User: What surface does this minibinder cover on replication protein RepA from Thermococci?

Target: MEEVPQIRRRRPAVEKKIAEITPEDVRVSLVGKVVKVDKIDYIFWLDDGTGVIAIECEENILPKIGQTVRVIGRVIRNEKVHIYGEVVQDFSNVNLDYLEEIQELEKKILPKLENALVWWLE

Starting binder: MESEERQVEILLGLLDVLSDELIEKFKEILEENPDLGITVGNIVDALTFIMKILRGELYEYFGDSPYMRKVIKEELGKAFDRILDEVVAAQ

This is the structural model for those sequences.
């Protein structure tokens, strides 16, 4: 009996600007520029033109100052709102003028590719 | 006037994003299922299958002209190579 391969993904995040983050948000997708990095605590600060927010992440996904990135993560609400960054992707080659259309196409296409990969593993 | 340039810019950004997502998905599967004995040949076969599906989707959204179909083929080739290289390097 073959085991079904496990593919584990968090739910799709809601695309937001930093200023639009509300108490109801659980997982968000942000796009912005890295303006500060703390390599000791693995924190970076993302500026999307509407605000600056701290992103806590694991060492292996810590970006560099000046990099444009997409951050997907959980909203953490203690004394200050910050993000636990589950995914940090390099967006330096993405023309941000077309970001909305790129993201809409990604939502339509990516699930089909992920389903195909699951099929391949069976 | 700007239609094909706009389409190329969107295509390039989309492929970069989809490639990153596929790389991470392959890495997660390999890491979470080490006992499956997945070989480089298996990865090539899976990626070939995925690229055929992606080509069909890109033709639907962008493939109105011979120029765009040529760009799609060229960029898919680059994406295939990048994804394979990064997934294999992570093993």
């Amino acid at each position: 009996m073959e085991e079904v391969p496990q593919i584990r993904r968090r739910r799709p995040a809601v695309e937001k600007k930093i200023a639009e983050i509300t108490p109801e948000d659980v997982r968000v997708s942000l796009v912005g520029k890295v303006v500060k990095v703390d390599k000791i605590d693995y924190i970076f600060w993302l500026d999307d033109g509407t605000g600056v927010i701290a992103i806590e992440c694991e060492e292996n996904i810590l970006p560099k100052i000046g990099q444009t990135v997409r951050v997907i993560g959980r909203v953490i609400r203690n004394e200050k709102v910050h993000i636990y960054g589950e995914v940090v992707q390099d967006f330096s080659n993405v023309n941000l003028d077309y970001l909305e259309e790129i993201q809409e196409l990604e939502k339509k296409i990516l699930p089909k590719l992920e389903n195909a990969l699951v099929w391949w593993l069976e | 006037m700007e239609s094909e340039e706009r389409q190329v810019e969107i295509l390039l950004g989309l492929l970069d994003v989809l490639s990153d997502e596929l790389i991470e998905k392959f890495k997660e599967i390999l890491e979470e299922n080490p006992d499956l004995g997945i070989t480089v040949g298996n990865i090539v076969d899976a990626l070939t299958f995925i690229m055929k599906i992606l080509r069909g989707e890109l033709y639907e959204y962008f493939g109105d002209s011979p120029y765009m179909r040529k760009v799609i083929k060229e960029e898919l080739g680059k994406a295939f190579d990048r994804i394979l290289d990064e997934v294999v390097a992570a093993q």

Reply: Its first two helices lie along the target's C-terminal helical stretch, where hydrophobic and charged side chains mix, and reach neighbouring strands and loops. All structures and binding effects here are computed predictions, not measurements. Each mutant is compared with the template, the best design so far.

User: Is changing binder Leu14 to Phe favourable for binding?

Reply: It is predicted to be neutral, so the template stays. In the first helix, the ring keeps leucine's contacts with target Leu105 and Glu106 and adds Ile109, but nearby binder residues lose packing, perhaps cancelling the gain.

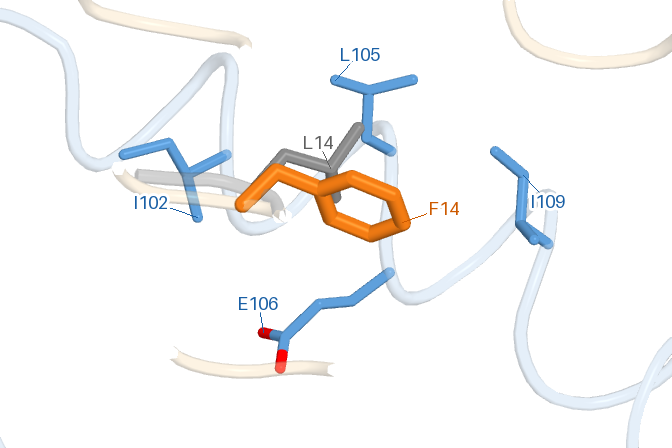
Leu14 to Phe near target Leu105, Glu106 and Ile109, with the old side chain gray, the new orange and target residues blue. Dashes in these pictures mark polar contacts in a single prediction; the description keeps to bonds found in a majority of the models.

User: Do Glu21 to Lys and Tyr61 to Phe disrupt association?

Reply: Yes, predicted association suffers. Glu21 pairs with target Arg70 and hydrogen-bonds to Gln89; lysine pairs with target Glu106 instead, but may be repelled by Arg70. Binder Phe61 keeps tyrosine's packing, though neither change is isolated.

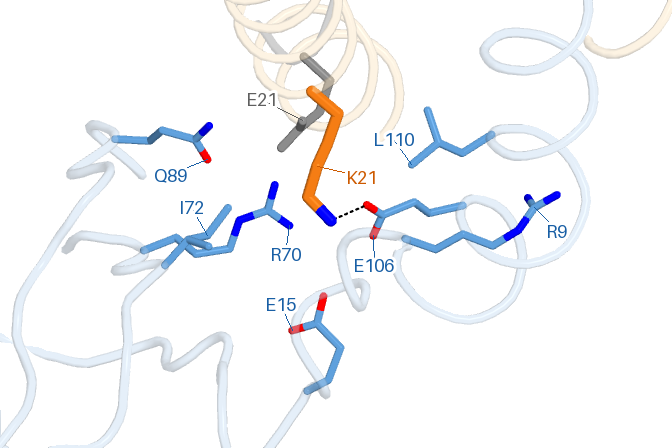
Glu21 to Lys among target Arg70, Gln89 and Glu106.

User: Should Arg6 to Phe with Leu18 to Phe be avoided?

Reply: Yes, predicted binding drops sharply. Position 6 stays against target Tyr98 but loses its salt bridge to Glu101, while position 18 trades target Leu113 for Ile109. Either lost charge or added bulk could be responsible.

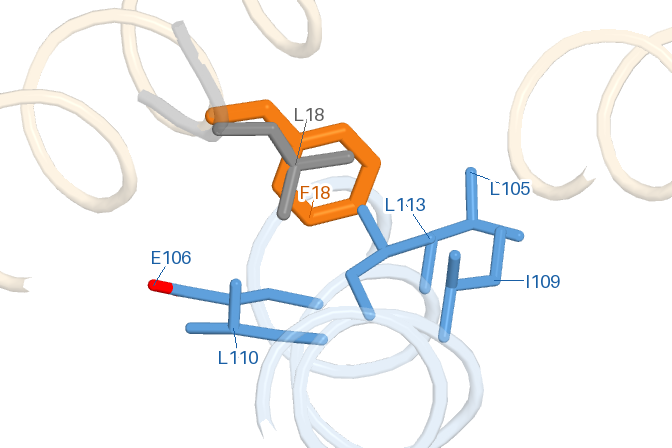
Leu18 to Phe beside target Ile109, Leu110 and Leu113.

User: With Asp20 to Leu and Glu57 to Asp, is binding tightened or loosened?

Reply: Seemingly neither, as modelled. Leucine rests on target Gln89 and Phe91, where aspartate only grazes the surface. In the binder's second helix, the shorter Asp57 preserves the salt bridge to target Lys112. Neither change is kept.

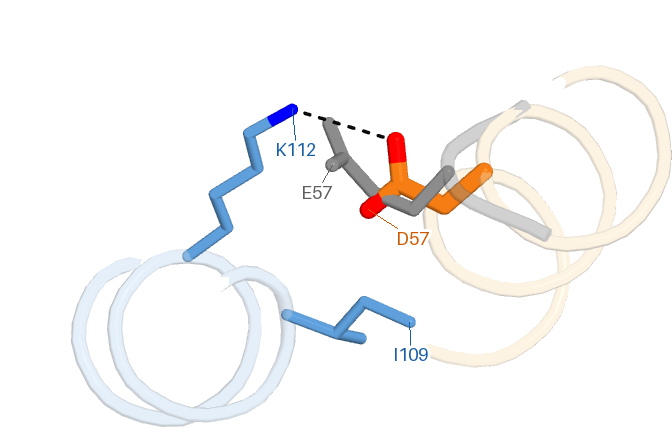
Glu57 to Asp beside target Ile109 and Lys112.

User: Is Gly13 to Tyr with Ala46 to Leu favourable?

Reply: No, it is predicted to be strongly unfavourable. Tyrosine presses against target Val94 and Ile102, which glycine scarcely reaches, and leucine extends beyond target Trp120 to Leu117 and Leu121. Binder Glu21 loses its polar bonds, suggesting that the bulk displaces the binder.

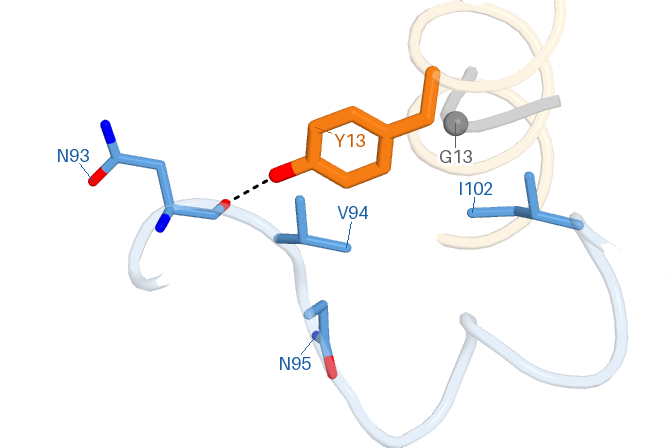
Gly13 to Tyr near target Asn93, Val94 and Ile102.

User: Do Ile10 to Arg and Phe49 to Met disrupt association?

Reply: Yes, modelled association weakens. Arg10 keeps contact with target Tyr98 and pairs with Glu101, but binder Arg6 loses that same partner, so the salt bridge merely moves. Methionine adds target Trp119 and Trp120 to the existing Ala116 contact without rescuing the mutant.

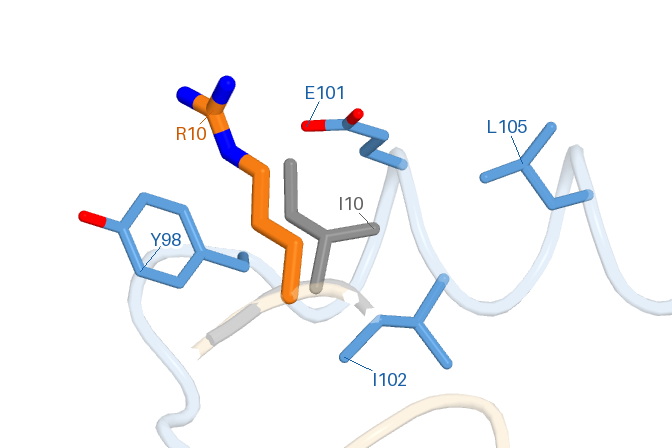
Ile10 to Arg beside target Tyr98 and Glu101.

User: Should Val17 to Met with Lys25 to Gln be avoided?

Reply: Yes, expected binding falls for this pair. Methionine adds target Ile102 and Gln103 to valine's contacts, while glutamine hydrogen-bonds to target Glu114 but leaves Leu117. Binder Glu21 also loses its bonds to target Arg70 and Gln89, so the losses may outweigh the gains.

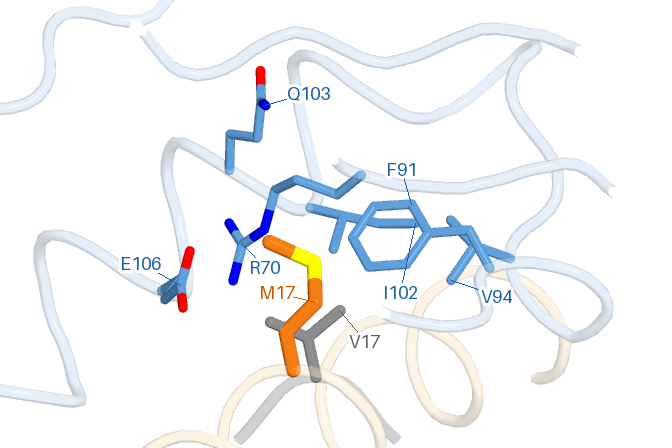
Val17 to Met among target Phe91, Ile102 and Gln103.

User: With Arg6 to His and Glu28 to Leu, is binding tightened or loosened?

Reply: Neither, by prediction, so the template stands. Histidine gives up the salt bridge to target Glu101 but hydrogen-bonds to Tyr98. Leucine settles against target Arg8, which glutamate only brushes. These exchanges may balance.

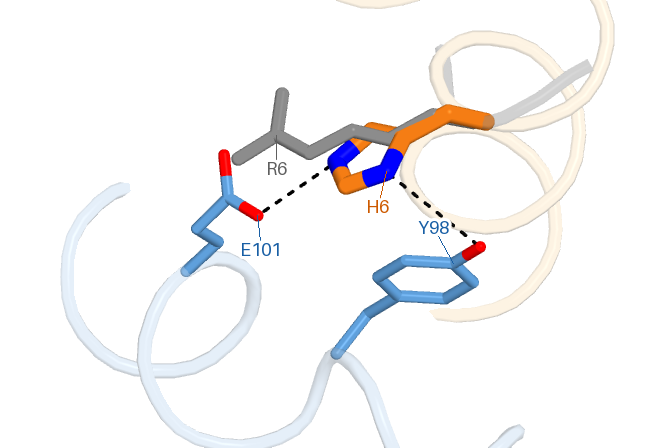
Arg6 to His beside target Tyr98 and Glu101.

User: Is Glu57 to Gln with Tyr61 to Phe favourable?

Reply: No, the prediction is unfavourable. Glutamine replaces the salt bridge to target Lys112 with a hydrogen bond. Phenylalanine keeps target Leu105 and Ile109 and adds Lys108. Lost charge is a plausible cause, but the missing hydroxyl could also matter.

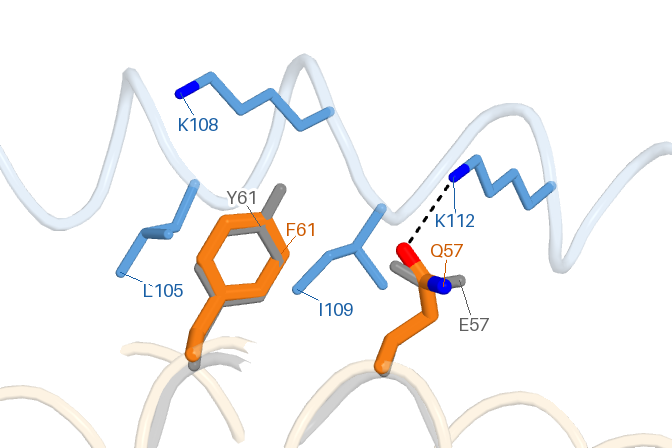
Glu57 to Gln and Tyr61 to Phe along target Leu105, Lys108, Ile109 and Lys112.

User: Do Lys25 to Leu and Glu32 to Asp disrupt association?

Reply: No, predicted association improves, and this mutant becomes the template. Leucine keeps lysine's packing against target Glu114 and Leu117 while removing a positive charge near Arg9. Binder position 32, previously hardly engaged, now bonds with target Arg8 and forms a salt bridge with Arg10. Both changes plausibly suit this arginine-rich loop.

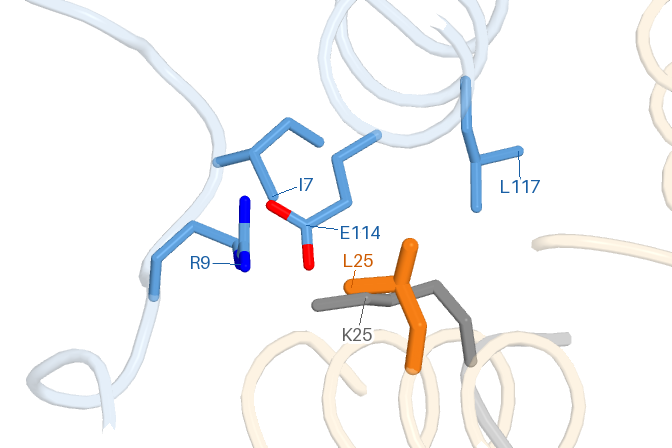
Lys25 to Leu among target Arg9, Glu114 and Leu117.

User: Should Val17 to Met with Gly77 to Pro be avoided?

Reply: No, it boosts predicted binding, and both join the template. Valine touches target Phe91 and Ile102; methionine also reaches Val94, Leu99, Gln103 and Glu106, apparently filling a largely hydrophobic pocket. Position 77, in the binder's third helix, has no lasting target contact either way. Methionine's earlier setback involves another partner change and template, so credit remains uncertain.

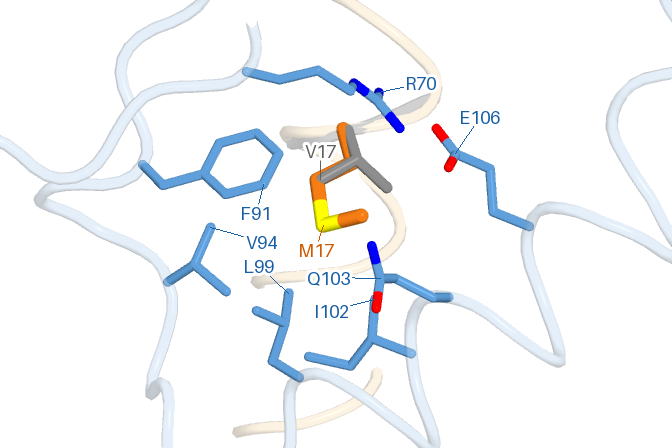
Val17 to Met among target Phe91, Val94, Leu99 and Ile102.

User: With Glu31 to Val, is binding tightened or loosened?

Reply: Loosened, by the look of the prediction. Late in the first helix, glutamate forms a salt bridge with target Arg10, which valine hardly reaches. That attraction probably matters.

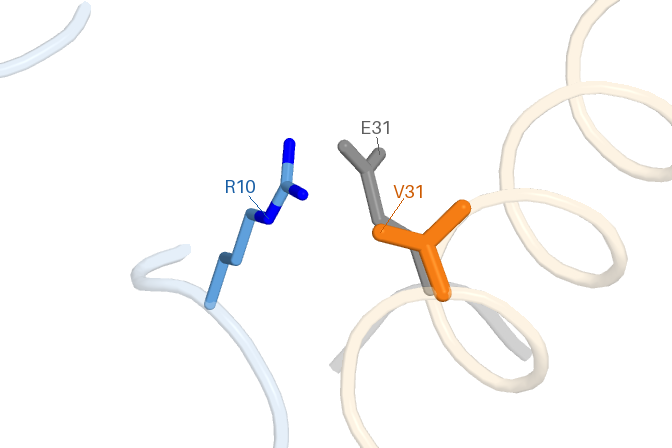
Glu31 to Val beside target Arg10.

User: Is Gly13 to Asp with Ala46 to Leu favourable?

Reply: No, computed binding is far worse. Aspartate moves against target Val94 and Ile102, and leucine adds target Leu117, while binder Met17 loses part of its pocket. Crowding again seems likely, though either position could cause it.

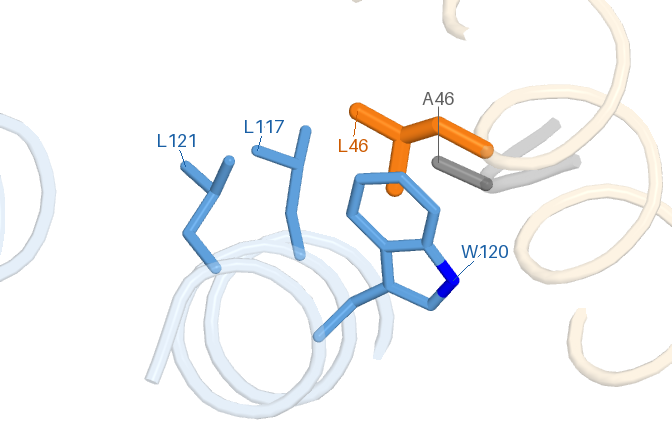
Ala46 to Leu near target Leu117, Trp120 and Leu121.

User: Do Glu9 to His and Ile10 to Gln disrupt association?

Reply: Yes, severely, according to the prediction. Both positions keep target Tyr98, but histidine loses Asn95, and glutamine loses Ile102 while hydrogen-bonding to Glu101. Binder Met17 also slips from target Val94 and Leu99, suggesting poorer hydrophobic packing.

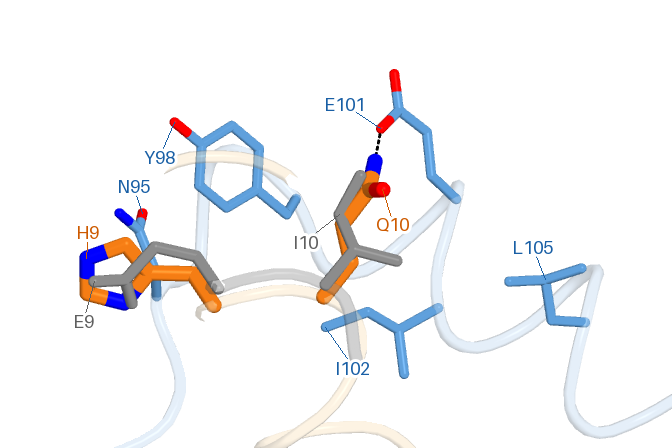
Glu9 to His and Ile10 to Gln near target Asn95, Tyr98, Glu101 and Ile102.

User: Should Met17 to Tyr with Leu25 to Phe be avoided?

Reply: Yes, modelled binding drops. Tyrosine hydrogen-bonds to target Glu15 and Gln103 but abandons Val94 and Leu99. Phenylalanine adds target Val118, while binder Ile29 loses target Leu117 and Leu121. Rigid rings may fit less well than aliphatic chains.

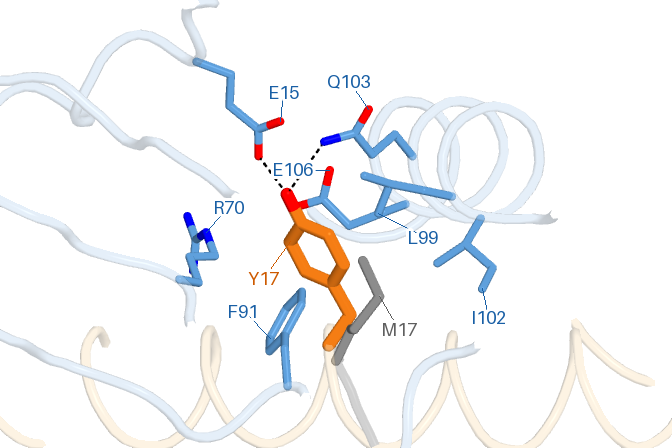
Met17 to Tyr among target Glu15, Phe91, Leu99 and Gln103.

User: With Leu22 to Phe, is binding tightened or loosened?

Reply: Loosened, as predicted. The ring adds target Leu110 and Leu117 to leucine's Leu113 contact, while binder Ile29 loses target Leu121. The contacts alone do not clearly explain the decline.

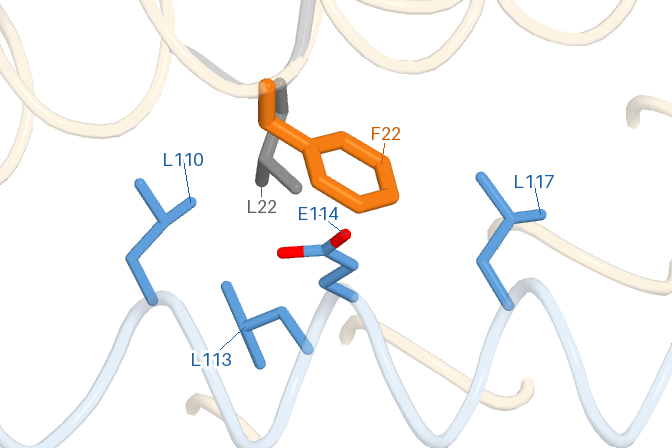
Leu22 to Phe against target Leu110, Leu113 and Leu117.

User: Is Glu21 to Gln favourable?

Reply: Yes, it is predicted to be favourable and enters the template. Glutamine gives up the salt bridge to target Arg70 but keeps the packing there and the hydrogen bond to Gln89, and puts no negative charge beside Glu106. A neutral residue may suit this spot between opposite charges, where glutamate and lysine each face repulsion.

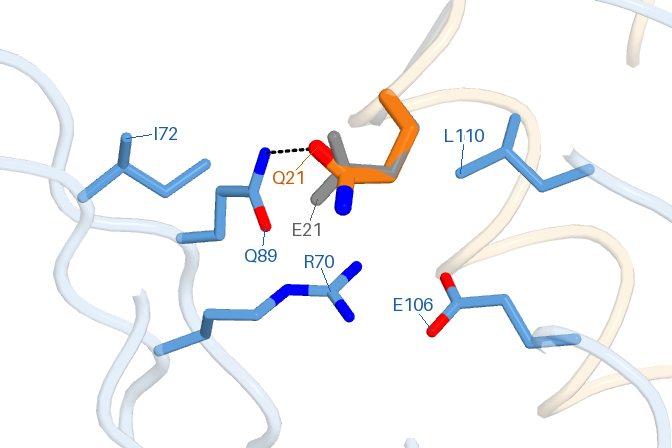
Glu21 to Gln among target Arg70, Gln89 and Glu106.

User: Which design is best overall?

Reply: The one carrying Val17 to Met, Glu21 to Gln, Lys25 to Leu, Glu32 to Asp and Gly77 to Pro. Its predicted binding is far better than the starting binder's, with a confidently modelled interface.

Final binder: MESEERQVEILLGLLDMLSDQLIELFKEILEDNPDLGITVGNIVDALTFIMKILRGELYEYFGDSPYMRKVIKEELPKAFDRILDEVVAAQ

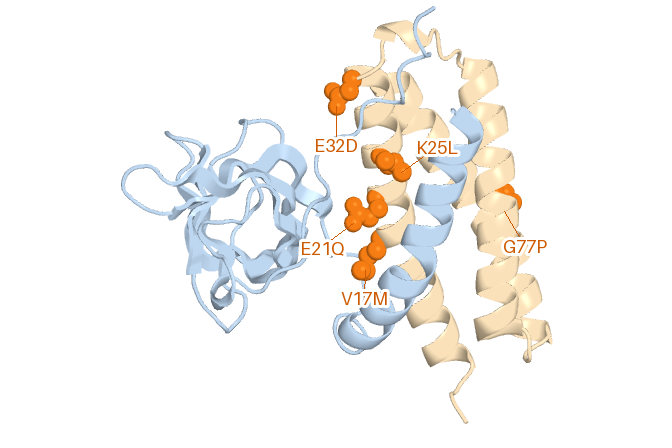
The final complex, with the target pale blue, the binder pale orange and changed side chains as orange spheres.

User: What does this target want from a binder?

Reply: The predictions favour an aliphatic stripe of binder Ile10, Leu14, Leu18, Leu22 and Leu25 along the target's helical stretch, with flexible Met17 in the pocket by target Phe91. Binder Phe49, Ile50, Ile53 and Leu54 cover the surface from target Leu113 to Trp120.

Around that core, they favour matched charges: acids at binder positions 31 and 32 for target Arg10, an acid at binder 57 for target Lys112, and neutral, polar Gln21 between target Arg70 and Glu106.

In the binder, they disfavour removing the acid at 31, a ring at 22, and enlarging Gly13 and Ala46 together. Rings at 17, 18 and 25, polar residues at 10 and phenylalanine at 61 also look risky, though that evidence comes from paired changes. Extra contact alone does not ensure better predicted binding.